The starting design is a 93-residue minibinder that lays its first and third helices against a bacterial carrier domain-containing protein.

Target sequence: MQDEKQDLELFDKLVGHIGEFVERDVSHLTPRSHLNNSIEGMSSLKMIELLLYLEDCFGVDFEESAMDKLETMQDLEDYIRQTQDAARQQA

Starting binder: SFERDMREFRRVLGTLKERMRLLAERWARVRGKAEDPGIARDIERIIGRFRYLFGILDEMARDPRLFNHDRALEIIFEMISLLSRVIKLLNQI

This is the structural model for those sequences.
């Protein structure tokens, strides 16, 4: 549908929030980066903590079934965008 | 370290507790508008289940000898599922 991401601002925001959370430079992250091995020191508890942190940052809610399917940065960004869009349309 | 693991665990717990507190407040504001009594019963049952599970995890947080990583994760995922279910039910009101 889209040739590339329309909202580079959302991806940049996401990377910024992750960097703040892990207190490290994560500017190497690209949409194809895998969440489970592109960020050093990420335990299962820390990943859950990160996702909950991001929910607060973006005003979204991650469903537990979606958490299992979030493999890449693009998956995460797409989920955030879709959830934000749905919330606006349902208002 | 084990202390770091417990710190991460306690932060997740605090976040989950705050999430349910906000949802319970939202429920309090809208419960008079719930046309389907099944929705109201389900919301209250889920909040009760969440609080029960939180009690189990809070015990682990207070006594680290009770902490079991896999068990804590299992309960955390159930609590996240319960938050999602409350949100979906509230959105039907």
């Amino acid at each position: 549908m889209q040739d590339e991401k329309q909202d580079l601002e959302l991806f940049d925001k996401l990377v910024g929030h992750i960097g703040e959370f892990v207190e490290r430079d994560v500017s190497h992250l690209t949409p194809r980066s895998h969440l489970n091995n592109s960020i050093e020191g990420m335990s299962s508890l820390k990943m859950i903590e990160l996702l909950l942190y991001l929910e607060d940052c973006f005003g979204v809610d991650f469903e537990e079934s979606a958490m299992d399917k979030l493999e890449t940065m693009q998956d995460l960004e797409d989920y955030i965008r879709q959830t934000q869009d749905a919330a606006r349309q349902q208002a | 370290s084990f202390e770091r693991d417990m710190r991460e665990f306690r932060r997740v717990l605090g976040t989950l507790k705050e999430r349910m507190r906000l949802l319970a407040e939202r429920w309090a504001r809208v419960r008079g508008k719930a046309e389907d009594p099944g929705i109201a019963r389900d919301i209250e049952r889920i909040i009760g289940r969440f609080r029960y599970l939180f009690g189990i995890l809070d015990e682990m947080a207070r006594d680290p000898r009770l902490f079991n990583h896999d068990r804590a994760l299992e309960i955390i995922f159930e609590m996240i599922s319960l938050l999602s279910r409350v949100i979906k039910l509230l959105n039907q009101i």

All structures and effects on binding here are computed predictions, and none has been measured.

On the binder's first helix, E8 hydrogen-bonds to target S43, R11 pairs with target E49, and R19 reaches target E55 and D56. Between them, binder V12 and T15 rest on target I48, E49 and L52. The third helix runs past the target's hydrophobic L45, I48 and M67 toward its acidic D61, E63 and E64. Each step makes one or more changes to the parent sequence, the best design up to that point.

## Step 1: K88R

Does K88R retain, exceed or fall short of the parent's binding? It is predicted to retain it. On the third helix, K88 forms a salt bridge with target E63, whereas arginine finds no lasting partner despite having the same charge. That bridge seems to contribute little. The parent sequence stays.

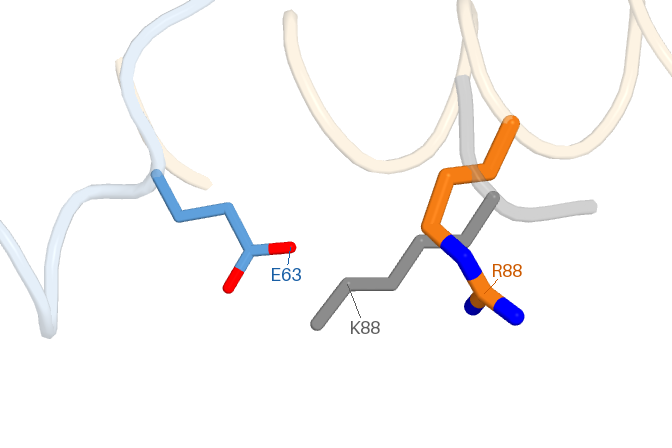
K88R beside target E63, with the old side chain in gray, the new one in orange and the target in blue. Throughout, dashed lines are the polar contacts of just the one model drawn; the text counts only contacts that most of the models share.

## Step 2: L16V/R19E/L73E

Should we prioritize making L16V/R19E/L73E? No, predicted binding falls sharply. In the parent, L16 grazes target L52, R19 pairs with target E55 and D56, and L73 rests on target S44 and L45. The variant has no reliable placement on the target. Putting an acid opposite acids is a plausible cause, though this step cannot separate the changes.

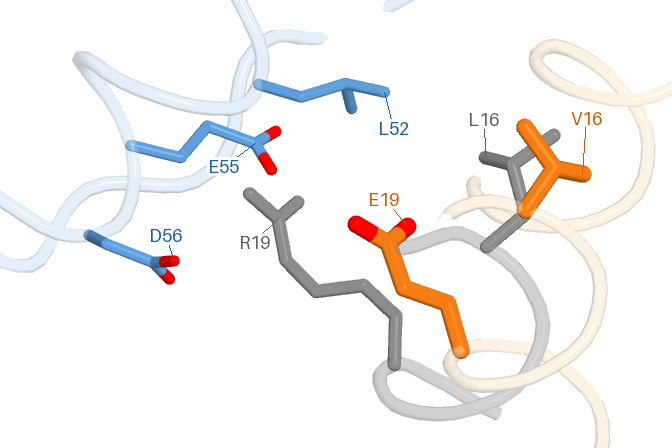
R19E and L16V near target L52, E55 and D56.

## Step 3: L73V/F77Q/S81A

Is binding lost with L73V/F77Q/S81A? No, it is preserved in the prediction. Valine at 73 keeps target L45 but gives up S44. Glutamine at 77 only brushes target I48, where phenylalanine packs, and alanine at 81 still meets target E64. This stretch of the third helix appears tolerant, but the changes are not carried forward.

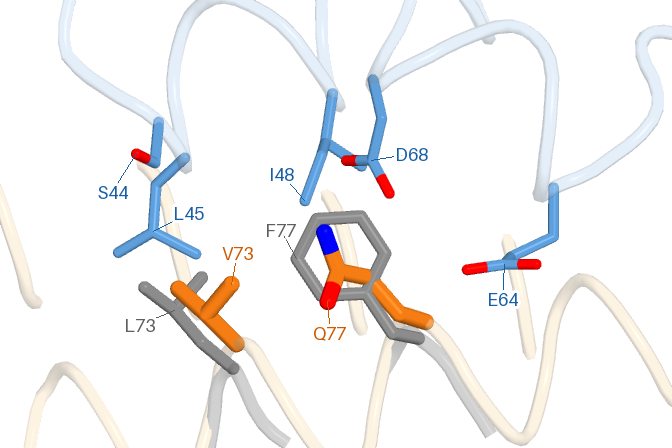
L73V and F77Q with target S44, L45, I48, E64 and D68.

## Step 4: S81L

How does S81L compare with the parent sequence? Its predicted binding is about the same. Serine sits against target E64, which the larger leucine hardly meets. Nearby, binder F77 picks up target M67, while binder L73 and I80 lose target S44 and E64, respectively. The packing shifts without evident benefit, and serine stays.

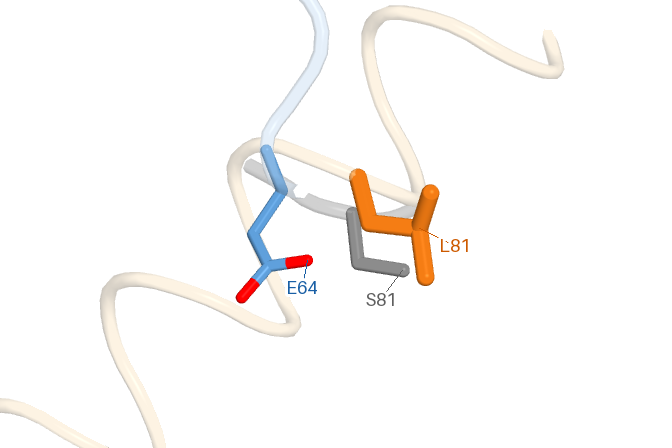
S81L next to target E64.

## Step 5: R19Q/F67P/S84P

Is R19Q/F67P/S84P worth making ahead of the parent? No, it is expected to bind far worse, and its placement is uncertain. Glutamine lacks the charge that pairs R19 with target E55 and D56. Binder F67, in a loop, and S84, in the third helix, touch the target only lightly, but proline restricts the backbone and can break a helix. Any of these could contribute.

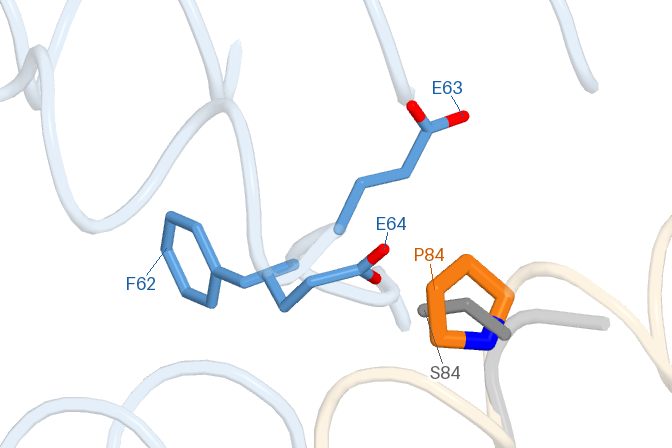
S84P laid onto the parent's pose, by target F62, E63 and E64.

## Step 6: R19N

Does R19N cost binding? Yes, predicted binding declines steeply. Besides its salt bridges to target E55 and D56, arginine lies against target L52 and hydrogen-bonds to its backbone. With the short, neutral asparagine, no dependable complex emerges. Because this change comes alone, it points to position 19 as an anchor.

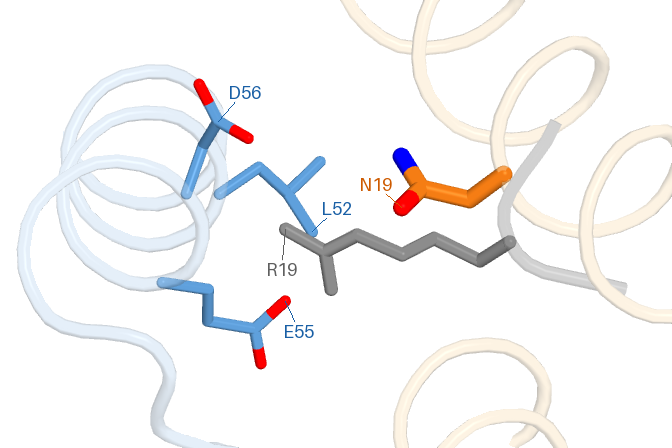
R19N facing target L52, E55 and D56.

## Step 7: R19V

Does R19V match, beat or trail the parent sequence? It trails far behind in predicted binding, with no convincing bound arrangement. Valine could in principle suit target L52, but it is short and cannot replace arginine's polar bonds. The site probably needs reach, positive charge or both.

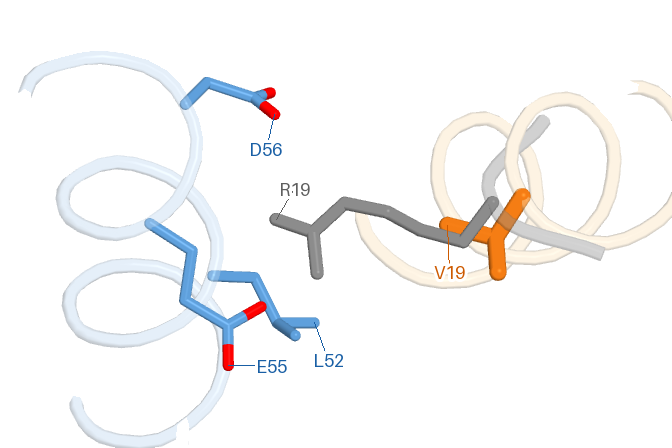
R19V overlaid on the parent's pose, with target L52, E55 and D56.

## Step 8: I76L

Should I76L move up our list? There is no particular reason, as predicted binding is essentially unchanged. Isoleucine on the third helix packs against target I48, while leucine, branching farther out, only skims target L45. Binder I80 also loses target E64. The interface seems to absorb these losses, and the parent keeps isoleucine.

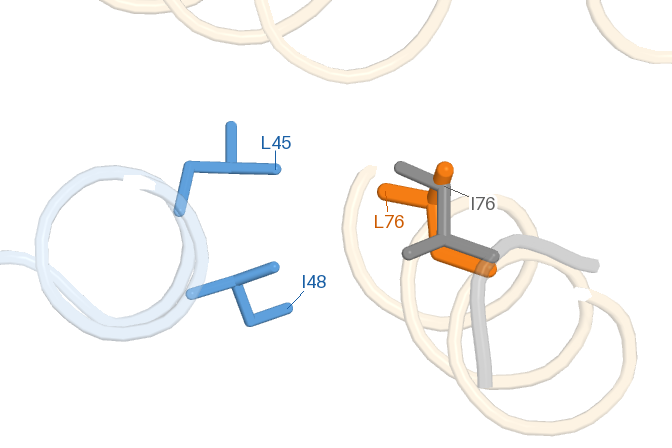
I76L near target L45 and I48.

## Step 9: V12Y/H69L/I80W

Is binding lost with V12Y/H69L/I80W? Yes, the predicted loss is large, and the binder cannot be placed reliably. In the parent, V12 fits against target I48 and E49, H69 against target L45, and I80 against target E64 and M67. Large rings at 12 and 80 may crowd the interface, although no single change can be blamed.

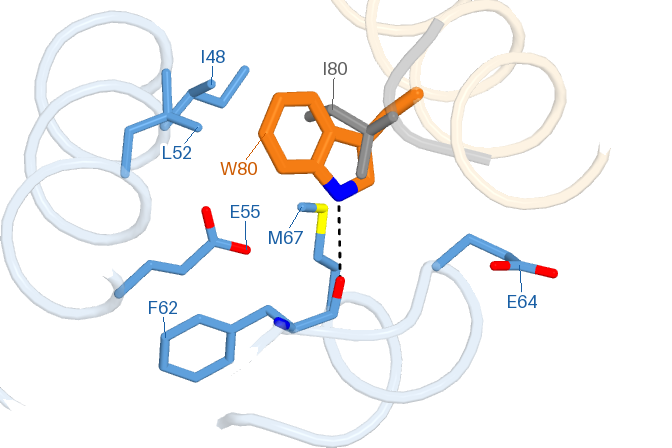
I80W among target I48, L52, E55, F62, E64 and M67.

## Step 10: R19K

Does R19K retain, exceed or fall short of the parent's binding? It exceeds it in the prediction. Lysine keeps the salt bridges to target E55 and D56, along with the packing and backbone hydrogen bond at target L52. This supports the idea that a long, positive side chain belongs here.

The contacts do not explain why lysine does better: packing against target E55 disappears, and binder R11 loses its bridge to target E49 while approaching the like-charged target K46. R19K joins the parent sequence.

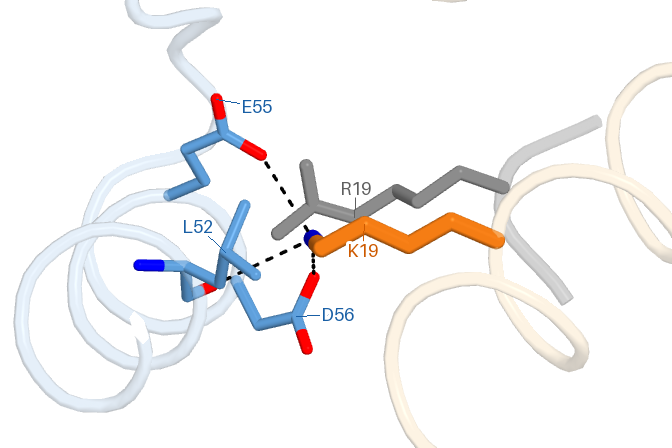
R19K with target L52, E55 and D56.

## Step 11: E8F

Should we prioritize E8F? No, predicted binding drops a long way. In the current parent, E8 hydrogen-bonds to target S43 and leans on target L45. Phenylalanine adds bulk and cannot make that hydrogen bond, either of which may explain why the variant has no well-defined position on the target.

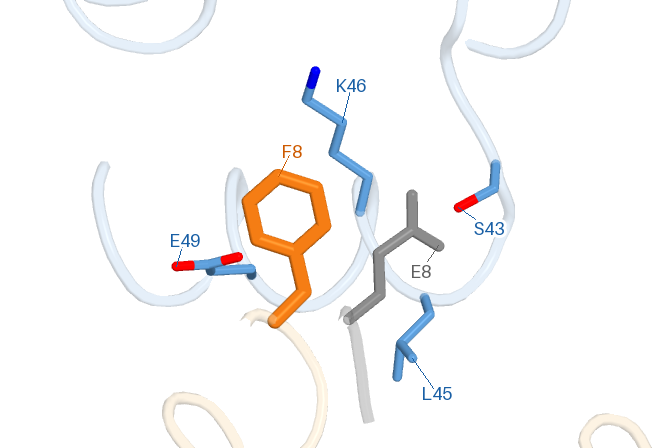
E8F beside target S43, L45, K46 and E49.

## Step 12: D5E/F67Y/F77L

Does D5E/F67Y/F77L cost binding? No, it brings a large predicted gain. On the first helix, the longer E5 packs against target L45, which aspartate only grazes. In the loop, Y67 brushes the same residue, where phenylalanine has no lasting contact. L77 keeps target E64 but gives up the ring's contacts with target I48 and M67.

Better coverage of target L45 or an easier fit at binder position 77 might be responsible, but neither is isolated. All three changes enter the parent sequence.

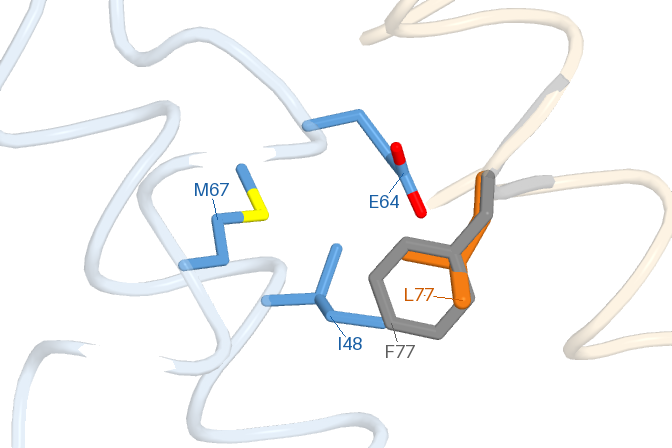
F77L near target I48, E64 and M67.

## Step 13: S84N

Where does S84N stand against the new parent? It is about level in predicted binding. Serine lightly touches target F62 and E63, while asparagine hydrogen-bonds to the F62 backbone. Binder R4 also bonds to the backbone of target G41, but binder I87 leaves target D61. The gains and the loss may cancel, and serine stays.

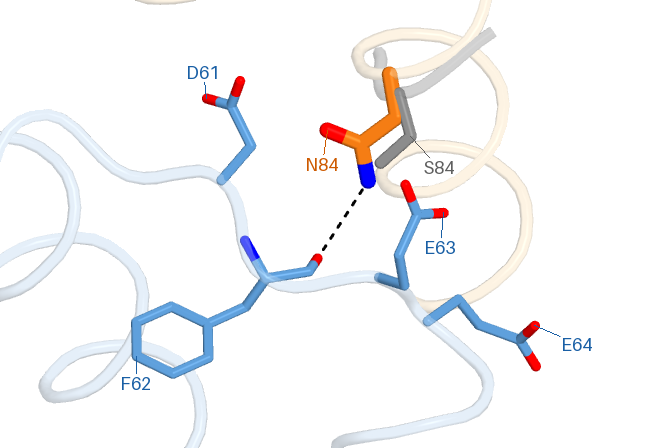
S84N alongside target D61, F62, E63 and E64.

## Step 14: E8Y/K19H/L77N

Does E8Y/K19H/L77N deserve priority? No, its expected binding is far weaker, with no trustworthy pose. The changes replace E8, which bonds to target S43, K19, which pairs with target E55 and D56, and L77, which rests on target E64. Earlier single changes cast suspicion on positions 8 and 19, though their shares here are unknown.

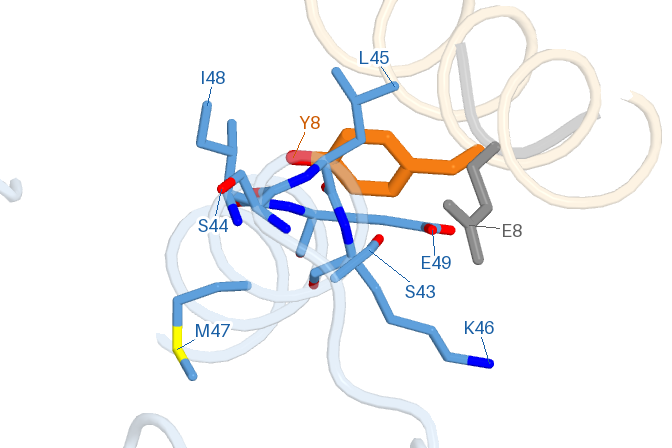
E8Y laid onto the parent's pose, with target residues S43 through E49.

## Step 15: I80R

Is binding lost with I80R? Yes, predicted binding declines heavily. Isoleucine now nestles against target L52, E64 and M67. Arginine trades that packing for a salt bridge with target E55, and binder L77 shifts from target E64 to I48. A new charge pair apparently cannot repay the loss of a hydrophobic side chain in the middle of the interface.

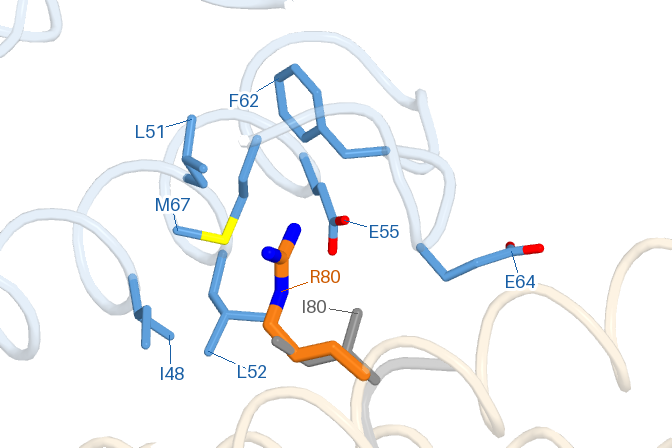
I80R among target I48, L51, L52, E55, F62, E64 and M67.

## Step 16: K19H/S81P/I87H

Does K19H/S81P/I87H match, beat or trail the parent sequence? It is predicted to trail by a wide margin. Histidine at 19, shorter and mostly neutral, offers only a hydrogen bond to target D56 in place of lysine's salt bridges and hold on target L52. P81 presses on target E64 but may distort its own helix, and H87 swaps packing for a hydrogen bond at target D61. The weakened anchor is a likely contributor.

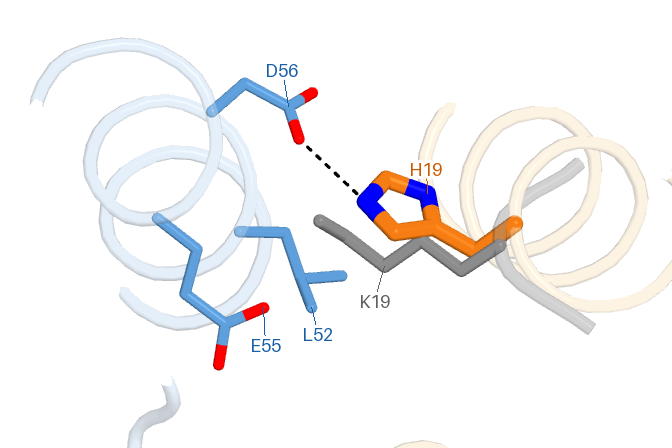
K19H opposite target L52, E55 and D56.

## Step 17: L83K

Should we prioritize making L83K? Yes, predicted binding rises sharply. Leucine at this third-helix position has no consistent target contact, whereas lysine forms salt bridges with target E55 and D61. Binder V12 also regains target I48, while binder E5 loses target L45.

Compare I80R, which also reaches target E55. The likely difference is that position 83 gains its charge without surrendering any packing of its own against the target. L83K joins the parent sequence.

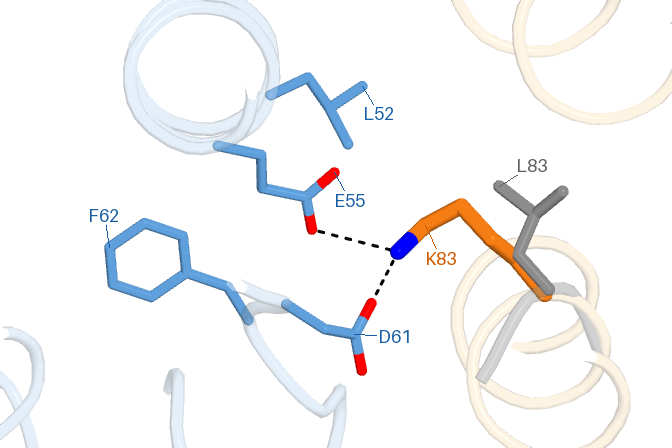
L83K with target L52, E55, D61 and F62.

## Step 18: S84Y

Does S84Y cost binding? No, it is predicted to hold steady. Serine now hydrogen-bonds to target D61, while tyrosine spreads across target D61, F62 and E63. Meanwhile, binder K83 loses its bridge to target D61, and binder K88 its bridge to target E63. Added packing seems to offset the lost pairs, so the parent stays.

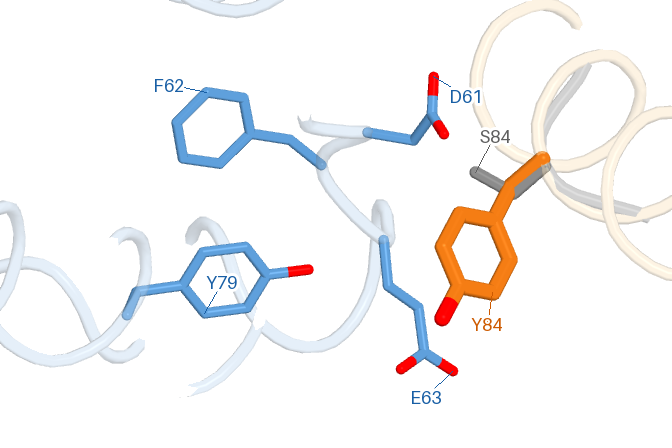
S84Y beside target D61, F62, E63 and Y79.

## What this target wants

The best design overall comes from step 17. It carries D5E/R19K/F67Y/F77L/L83K and is predicted to bind far better than the start, with a confidently modelled interface.

Final sequence: SFEREMREFRRVLGTLKEKMRLLAERWARVRGKAEDPGIARDIERIIGRFRYLFGILDEMARDPRLYNHDRALEIILEMISLKSRVIKLLNQI

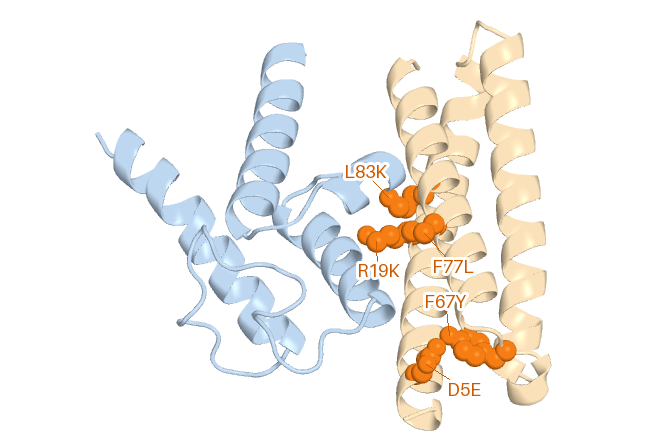
The final complex, with the target in pale blue, the binder in pale orange and side chains that differ from the start as orange spheres.

The predictions favor long, positive side chains facing the target's acidic patch. Lysine at binder position 19 serves target E55 and D56, outperforming arginine, and lysine at 83 serves target E55 and D61. At the other end of the interface, they favor keeping binder E8 for its hydrogen bond to target S43.

Between these polar anchors, they favor modestly sized side chains that pack: binder V12, T15, L16, I76 and I80 over target I48, L52 and M67. Binder E5, Y67 and L77 are supported only as a group. Positions 73, 76, 81, 84 and 88 each tolerate at least one substitution.

The predictions argue against a short or neutral residue at 19, an aromatic ring at 8, and arginine at 80. An acid at 19, bulky rings at 12 and 80, and proline in the third helix also look risky, though they appear only in combined changes. Added charge seems to help when it reaches the target's acids and leaves the hydrophobic center intact.